# Editing a minibinder against the chemotaxis protein CheX

Target, bacterial CheX: MDVKYINHFISAVNNTFTTMLGSSPERQGLSLKQHHVAQGDISSIIGFAGKLAHGSVALSFPQETALKIHAVMTGETLDKLNKDVQDTVGEIVNIIAGGAKTEFDQEGLSFHISIPTVVVGKDHTIIHKGSTPIVLLPFTWEGCSFVMEISLKLEGTPRRPIRQLAGEAF

Starting binder, 81 residues: LNLGAARSGPMTPYQRKFAAYQMKIIREKFALVKAGKATPAERAHLKLLARAFREYFEASPENDEDYENIAHNEEVLEVLR

Co-folded model of the target and the binder:
Amino acid sequence: MDVKYINHFISAVNNTFTTMLGSSPERQGLSLKQHHVAQGDISSIIGFAGKLAHGSVALSFPQETALKIHAVMTGETLDKLNKDVQDTVGEIVNIIAGGAKTEFDQEGLSFHISIPTVVVGKDHTIIHKGSTPIVLLPFTWEGCSFVMEISLKLEGTPRRPIRQLAGEAF
Amino acid sequence: LNLGAARSGPMTPYQRKFAAYQMKIIREKFALVKAGKATPAERAHLKLLARAFREYFEASPENDEDYENIAHNEEVLEVLR
């Protein structure tokens, strides 16, 4: 996965948080996801598919983070992940995916975005379908944490097994 | 700031709650601006928020009257002027 495409999602997160929530989060790292990593208490997943690209993006939030986001977006202070909090999480992830799509469109990588799926539960995990590596990006925002996961496959490259650039033998 | 998946159908109860609260925040910040009590950062954020609010509700796939009335709210337009 080319790092510039990951940067489109990072930019979308930063822009969405600055505009809707008043301040940008700080990215704490970048790694490949291991299968059994706990994701948080609530997640939203959006799939995307197009002629030249397909994949998914997910954001996962501890309850504390989701409730804080909900309060900033609606003014409502809650102590559980009810339907309104779930709608908040789905909506903010939808806005982030739309911002990333706009940047991809400018590069000729048009795709359609699914309706967000929201999952609630302690110790839930997210499985992105396909063979593509999943990039995991932890963030902090206002003392709270969340994680973004990205799976993206581009169909415009040569259709051969991918090899290290320095060791090319294809 | 652009929307992800296309909007369809009438505004949901959640969208109405979100819109009502964001309008309250825009009005409160604008009152501070008009009173000369807003910092430069607060003035800048007000314009970002007002623009995002309008764009968020303009992305209706149809000319839904509720979406149009919210997206073209006179106070939002005054902020953006």

The site is mostly helical, with nonpolar Met20, Met73 and Ile95, several threonines, and acidic Glu76, Asp84, Asp87 and Glu91. The binder meets it with an N-terminal loop and its first two helices. All structures and binding outcomes here are computed, not measured. Every edit is to the binder, and each variant is compared with the working design, initially the starting binder.

## L3I + K17E + Y21L

Q: Does L3I + K17E + Y21L make the binder stick better?

A: No, predicted binding is far worse, and no reliable complex emerges. In helix 1, Lys17 forms salt bridges with target Glu76 and Asp84, so a glutamate would probably be repelled. Leucine also replaces the Tyr21 ring lying against target Met73, Thr74 and Gly75, while loop residue Leu3 has little contact to lose.

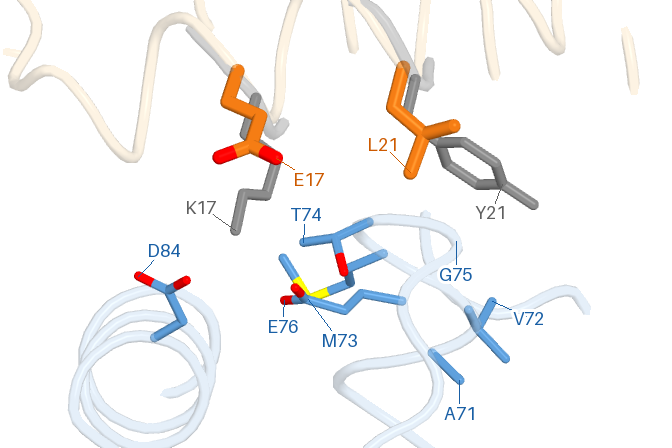
Y21L and K17E overlaid on the earlier pose near target Met73, Glu76 and Asp84, with old side chains gray, new ones orange and target residues blue. Throughout, dashed lines are the polar contacts of just the one model drawn; some don't hold up in repeat predictions, and the text doesn't count them.

## L3P + Y14R

Q: How does L3P + Y14R affect the bound state?

A: It is predicted to be greatly destabilised, with no dependable pose. Tyr14 in helix 1 rests against target Thr74, Asp87, Thr88 and Glu91 and hydrogen-bonds to Thr88. Arginine suits the local charge but may be a poor substitute for a ring. Proline could also distort the loop.

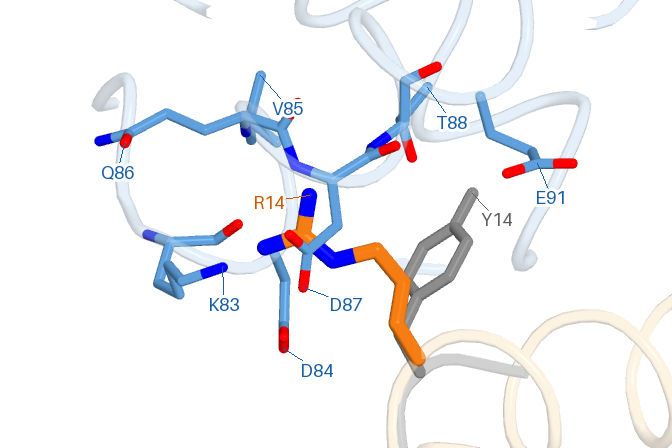
Y14R overlaid on the earlier pose near target Asp87, Thr88 and Glu91.

## Y14W + I25V

Q: Does Y14W + I25V hurt binding?

A: No, it is predicted to help. Trp14 keeps the tyrosine's contacts, including the hydrogen bond to target Thr88, and also reaches Met73. Binder Gln22 gains a hydrogen bond to the backbone of target Val72. The broader ring may contribute, but it is not tested apart from I25V, a helix 1 edit with no lasting target contact. This becomes the working design.

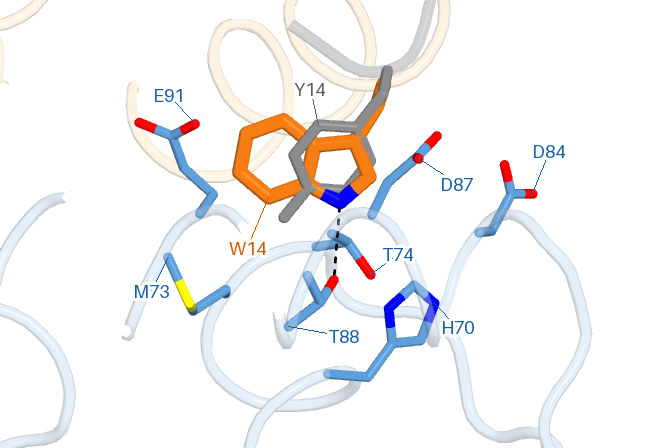
Y14W beside target Met73, Thr74, Thr88 and Glu91.

## L1V + L3F + Y56A

Q: With L1V + L3F + Y56A, does the binder hold on any differently?

A: Yes, its modelled hold weakens. The shorter Val1 keeps target Ile95 but loses Met20, and Phe3 only grazes Glu91. In helix 2, Ala56 cannot make the tyrosine's hydrogen bond to target Glu91. The loop also loses its hydrogen bonds to target Asn94 and Thr102, suggesting it sits less securely.

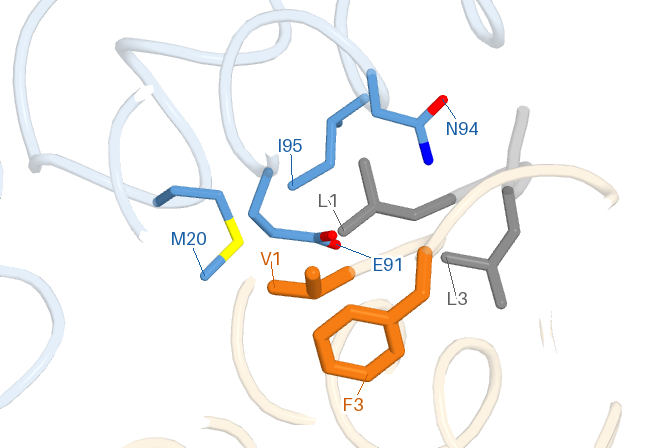
L1V and L3F near target Met20, Glu91 and Ile95, with the old binder overlaid on the new pose.

## K17L + Y21Q

Q: Does K17L + Y21Q improve binding?

A: No, predicted binding is worse. Gln21 touches the same target residues as the tyrosine, but uncharged Leu17 gives up the salt bridges to target Glu76 and Asp84. That is the likeliest cost, although binder Gln22 also loses its bond to target Val72.

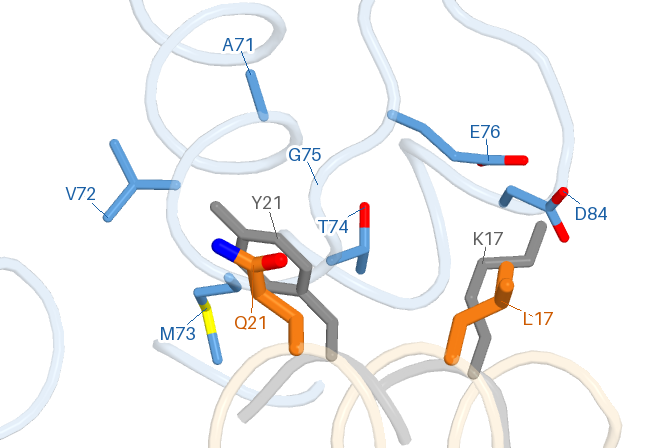
Y21Q and K17L near target Met73, Thr74, Glu76 and Asp84.

## G4F + K17H

Q: What does G4F + K17H do to the bound state?

A: The model finds it destabilised. His17 hydrogen-bonds to the backbone of target Thr74, but, being short and mostly neutral, forms no salt bridge. Phe4 loses the glycine's backbone bonding to target Asn94, and binder Leu1 leaves target Met20 and Ile95. The loop may need glycine's flexibility here.

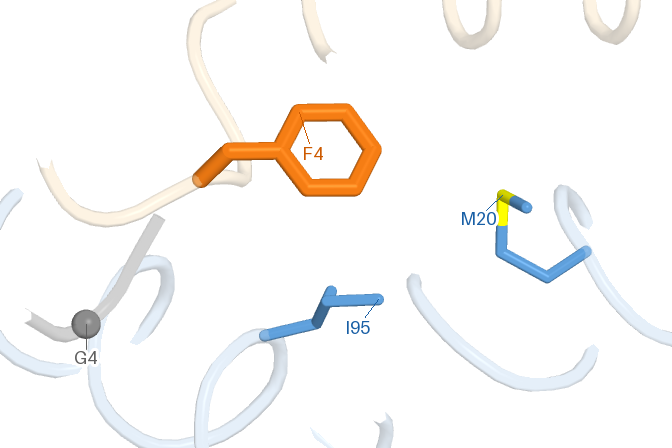
G4F near target Met20 and Ile95, with the old binder overlaid on the new pose.

## W14Y + Y67R + H72F

Q: Does binding suffer with W14Y + Y67R + H72F?

A: No, it is predicted to improve greatly. The restored Tyr14 gives up target Met73 but keeps the hydrogen bond to Thr88. The loop rearranges: Leu1 gains target Asn15 and Thr19, Leu3 takes over Met20, and Asn2 loses its bond to Thr102. Binder positions 67 and 72, in helix 3, have no persistent target contact. They might act through the fold, but the contacts do not explain so large a gain. This becomes the working design, still carrying I25V.

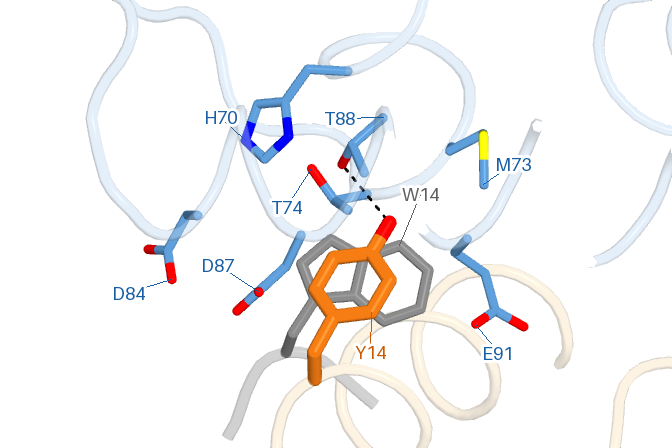
W14Y beside target Met73, Thr74, Thr88 and Glu91.

## L1T + Q15Y + H45L

Q: Does L1T + Q15Y + H45L change the binder's grip?

A: Yes, the predicted grip is far weaker. Small, polar Thr1 loses the leucine's packing against target Asn15, Thr19 and Ile95. In helix 2, Leu45 touches target Thr18 but cannot make the histidine's hydrogen bond to the Thr19 backbone. Tyr15 in helix 1 preserves a bond to target Glu91, though binder Tyr56 loses its own. These losses probably add up.

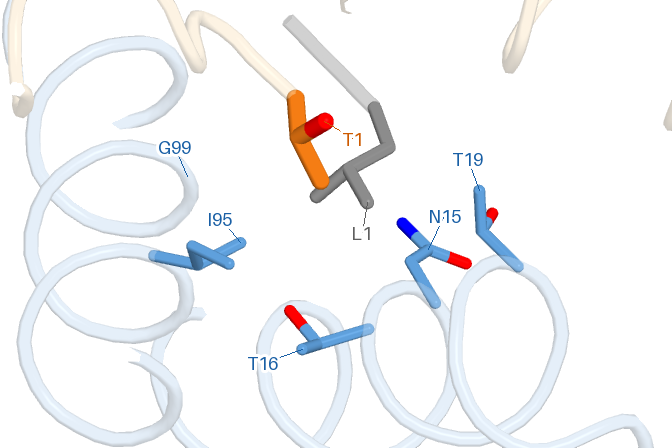
L1T near target Asn15, Thr16, Thr19 and Ile95.

## F30L + E75R

Q: Does F30L + E75R make the binder stick better?

A: No, predicted binding stays roughly where it was. Neither position 30 in helix 1 nor position 75 in helix 3 engages the target before or after, which may be why even a charge reversal is tolerated. The edits are not kept.

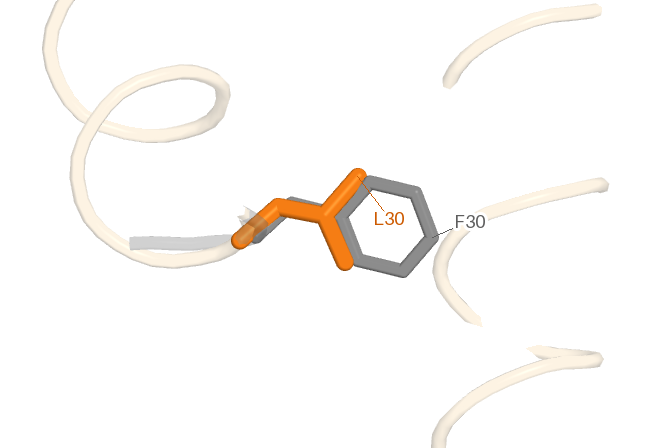
F30L, with no target residue close enough to draw.

## Q15N + Q22L + L48N

Q: How does the bound state respond to Q15N + Q22L + L48N?

A: It is strongly destabilised in the prediction, which yields no trustworthy pose. Gln22 in helix 1 hydrogen-bonds to the backbone of target Val72 and Met73, something a leucine side chain cannot do. Asn15 may be too short to reach target Glu91 as glutamine does. Leu48 in helix 2 only brushes target Thr18 and Thr19.

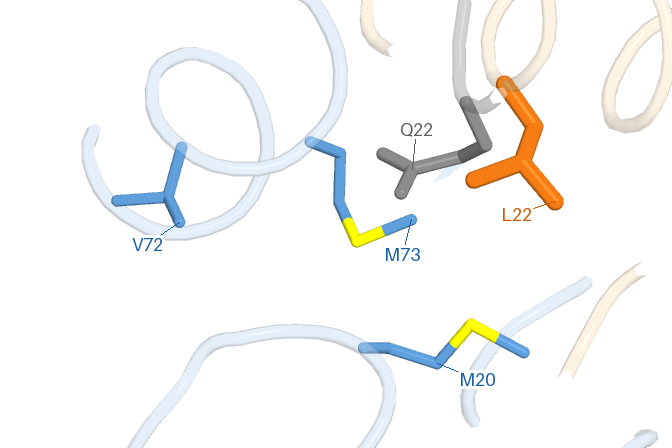
Q22L near target Met20, Val72 and Met73.

## K17I + L49R

Q: Does K17I + L49R hurt binding?

A: Yes, predicted binding suffers badly, and the binder finds no convincing placement. Isoleucine removes the charge that pairs with target Glu76 and Asp84. Arginine puts a long, charged side chain in helix 2 where Leu49 lightly touches target Thr19 and nonpolar Met20. Either could be responsible.

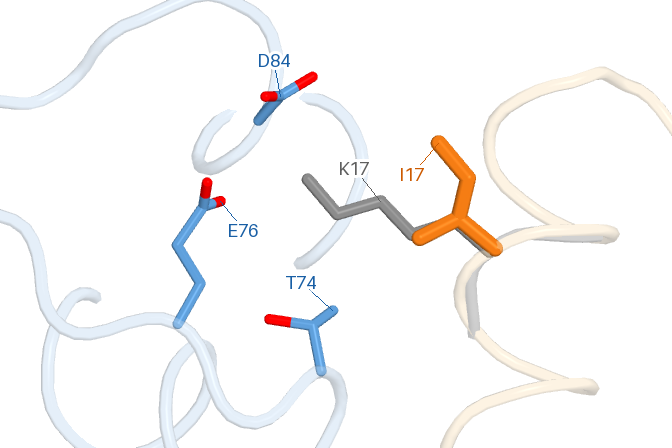
K17I overlaid on the earlier pose near target Thr74, Glu76 and Asp84.

## F18Q + L48N + A52L

Q: Does the binder hold on differently with F18Q + L48N + A52L?

A: Yes, its computed hold is much poorer. Phe18 in helix 1 nestles against target Met20, Met73, Glu91 and Ile95, which polar Gln18 merely skims. In helix 2, Asn48 gains a hydrogen bond to target Thr19, and Leu52 makes only faint contact. Binder Leu3 also leaves target Met20 and Ile95. Lost nonpolar packing probably outweighs the new bond.

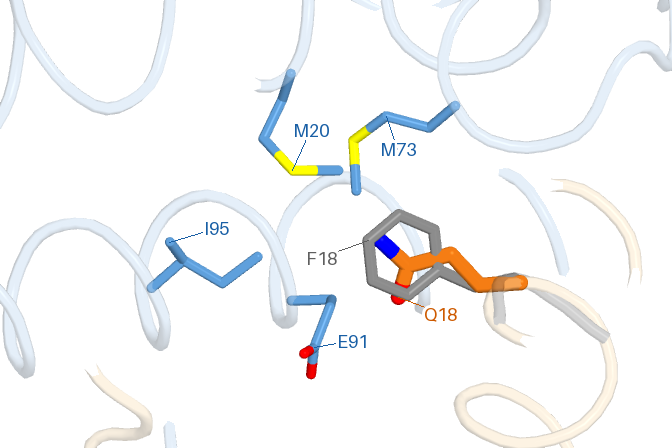
F18Q among target Met20, Met73, Glu91 and Ile95.

## F53M + E55S + R81K

Q: Does F53M + E55S + R81K strengthen binding?

A: No, predicted binding is about the same. Met53 in helix 2 touches target Met20 more lightly than phenylalanine does. Binder Leu1 and Leu49 move onto Met20, perhaps compensating, while Leu3 and Phe18 shed some packing. Positions 55 and 81 stay off the interface. The edits are not kept.

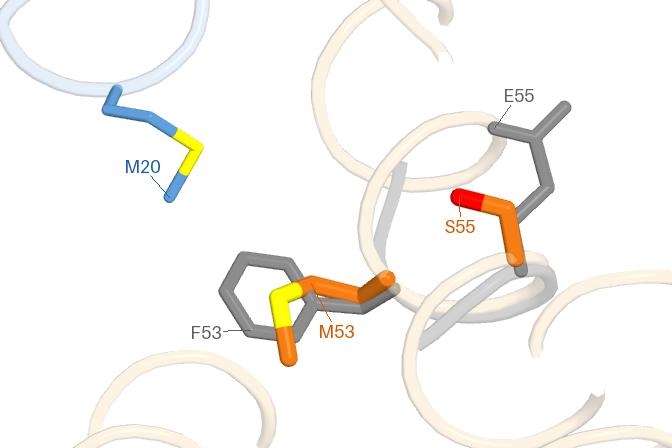
F53M and E55S, shown with target Met20.

## N2L + A52V

Q: What is the impact of N2L + A52V on the bound state?

A: It is predicted to be destabilised. Leu2, like the asparagine, hardly touches target Thr102, while Val52 sits more closely against Thr19 than alanine does. In the loop, however, Leu3 loses target Met20, and Ala6 trades packing on Asn94 and Ile95 for Ile113. Extra bulk at 52 may disturb the loop, which also shifts in the A52L variant.

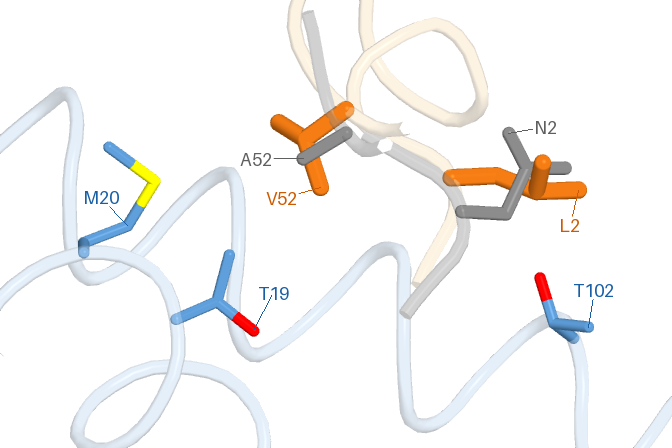
N2L and A52V near target Thr19, Met20 and Thr102.

## L1H + Q22W + Y56L

Q: Does L1H + Q22W + Y56L harm binding?

A: Yes, predicted binding drops sharply, and the binder shifts position. His1 keeps target Asn15 but loses Thr19 and Ile95. Trp22 still touches target Met20 but lacks the glutamine's bonds to the Val72 and Met73 backbone. Leu56 exchanges a hydrogen bond to target Glu91 for contact with Ile95. The lost bonds may have helped fix the binder's orientation.

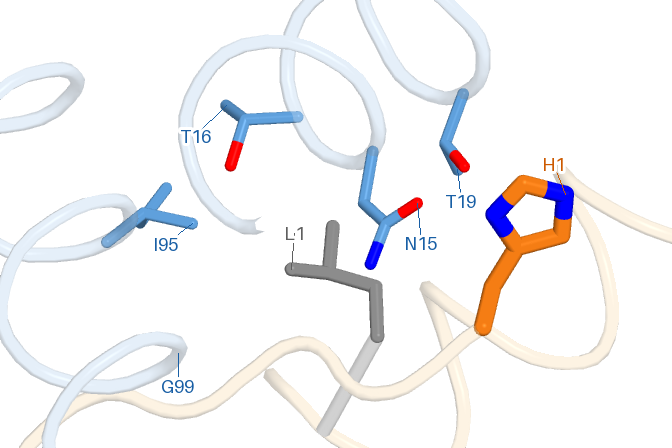
L1H near target Asn15, Thr19 and Ile95.

## A5T + Y14S + H45Q

Q: With A5T + Y14S + H45Q, does the binder's hold change?

A: Yes, it is expected to loosen. In the loop, Thr5 adds hydrogen bonds to target Thr102 and the Gly98 backbone. Gln45 preserves the bond to the target's Thr19 backbone, though not the contact with Gly22. Little Ser14 bonds to target Asp87 but abandons Thr74, Thr88 and Glu91. Losing the ring probably costs more than the new bonds supply.

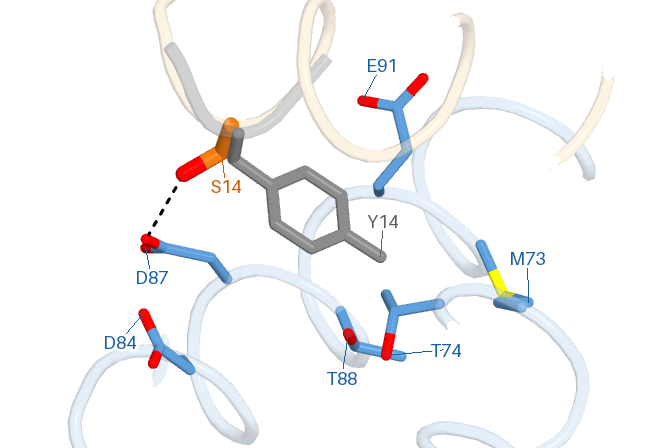
Y14S near target Thr74, Asp87, Thr88 and Glu91.

## The final design and what CheX favors

The best design overall comes from the W14Y + Y67R + H72F variant: LNLGAARSGPMTPYQRKFAAYQMKVIREKFALVKAGKATPAERAHLKLLARAFREYFEASPENDEDRENIAFNEEVLEVLR

It has a confidently modelled interface and is predicted to bind far better than the start. Its net edits, I25V + Y67R + H72F, all lack steady target contact, so their benefit is presumably indirect.

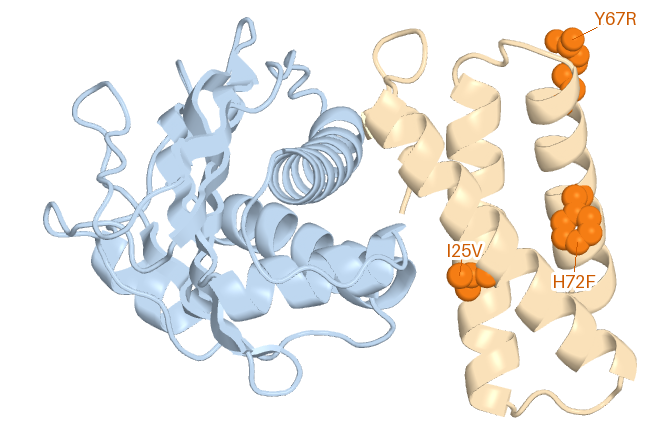
The final complex, with the target pale blue, the binder pale orange and side chains that differ from the start as orange spheres.

Because edits always come in groups, preferences at single positions are inferences. In helix 1, the predictions favor tyrosine or tryptophan at 14 against target Thr88, lysine at 17 for target Glu76 and Asp84, and phenylalanine at 18 on target Met20, Met73 and Ile95. They also favor glutamine at 22 for the target backbone at Val72 and Met73, and keeping Tyr21 over target Thr74.

Around that core, they favor leucines at 1 and 3 against target Ile95, glycine at 4, and hydrogen-bond donors at 15 and 56 for target Glu91 and at 45 for the target's Thr19 backbone. The changes to avoid, on these predictions, are removing the positive charge at 17, replacing the rings at 14 or 18 with polar chains, stripping those donors, and adding bulk at 4 or 52.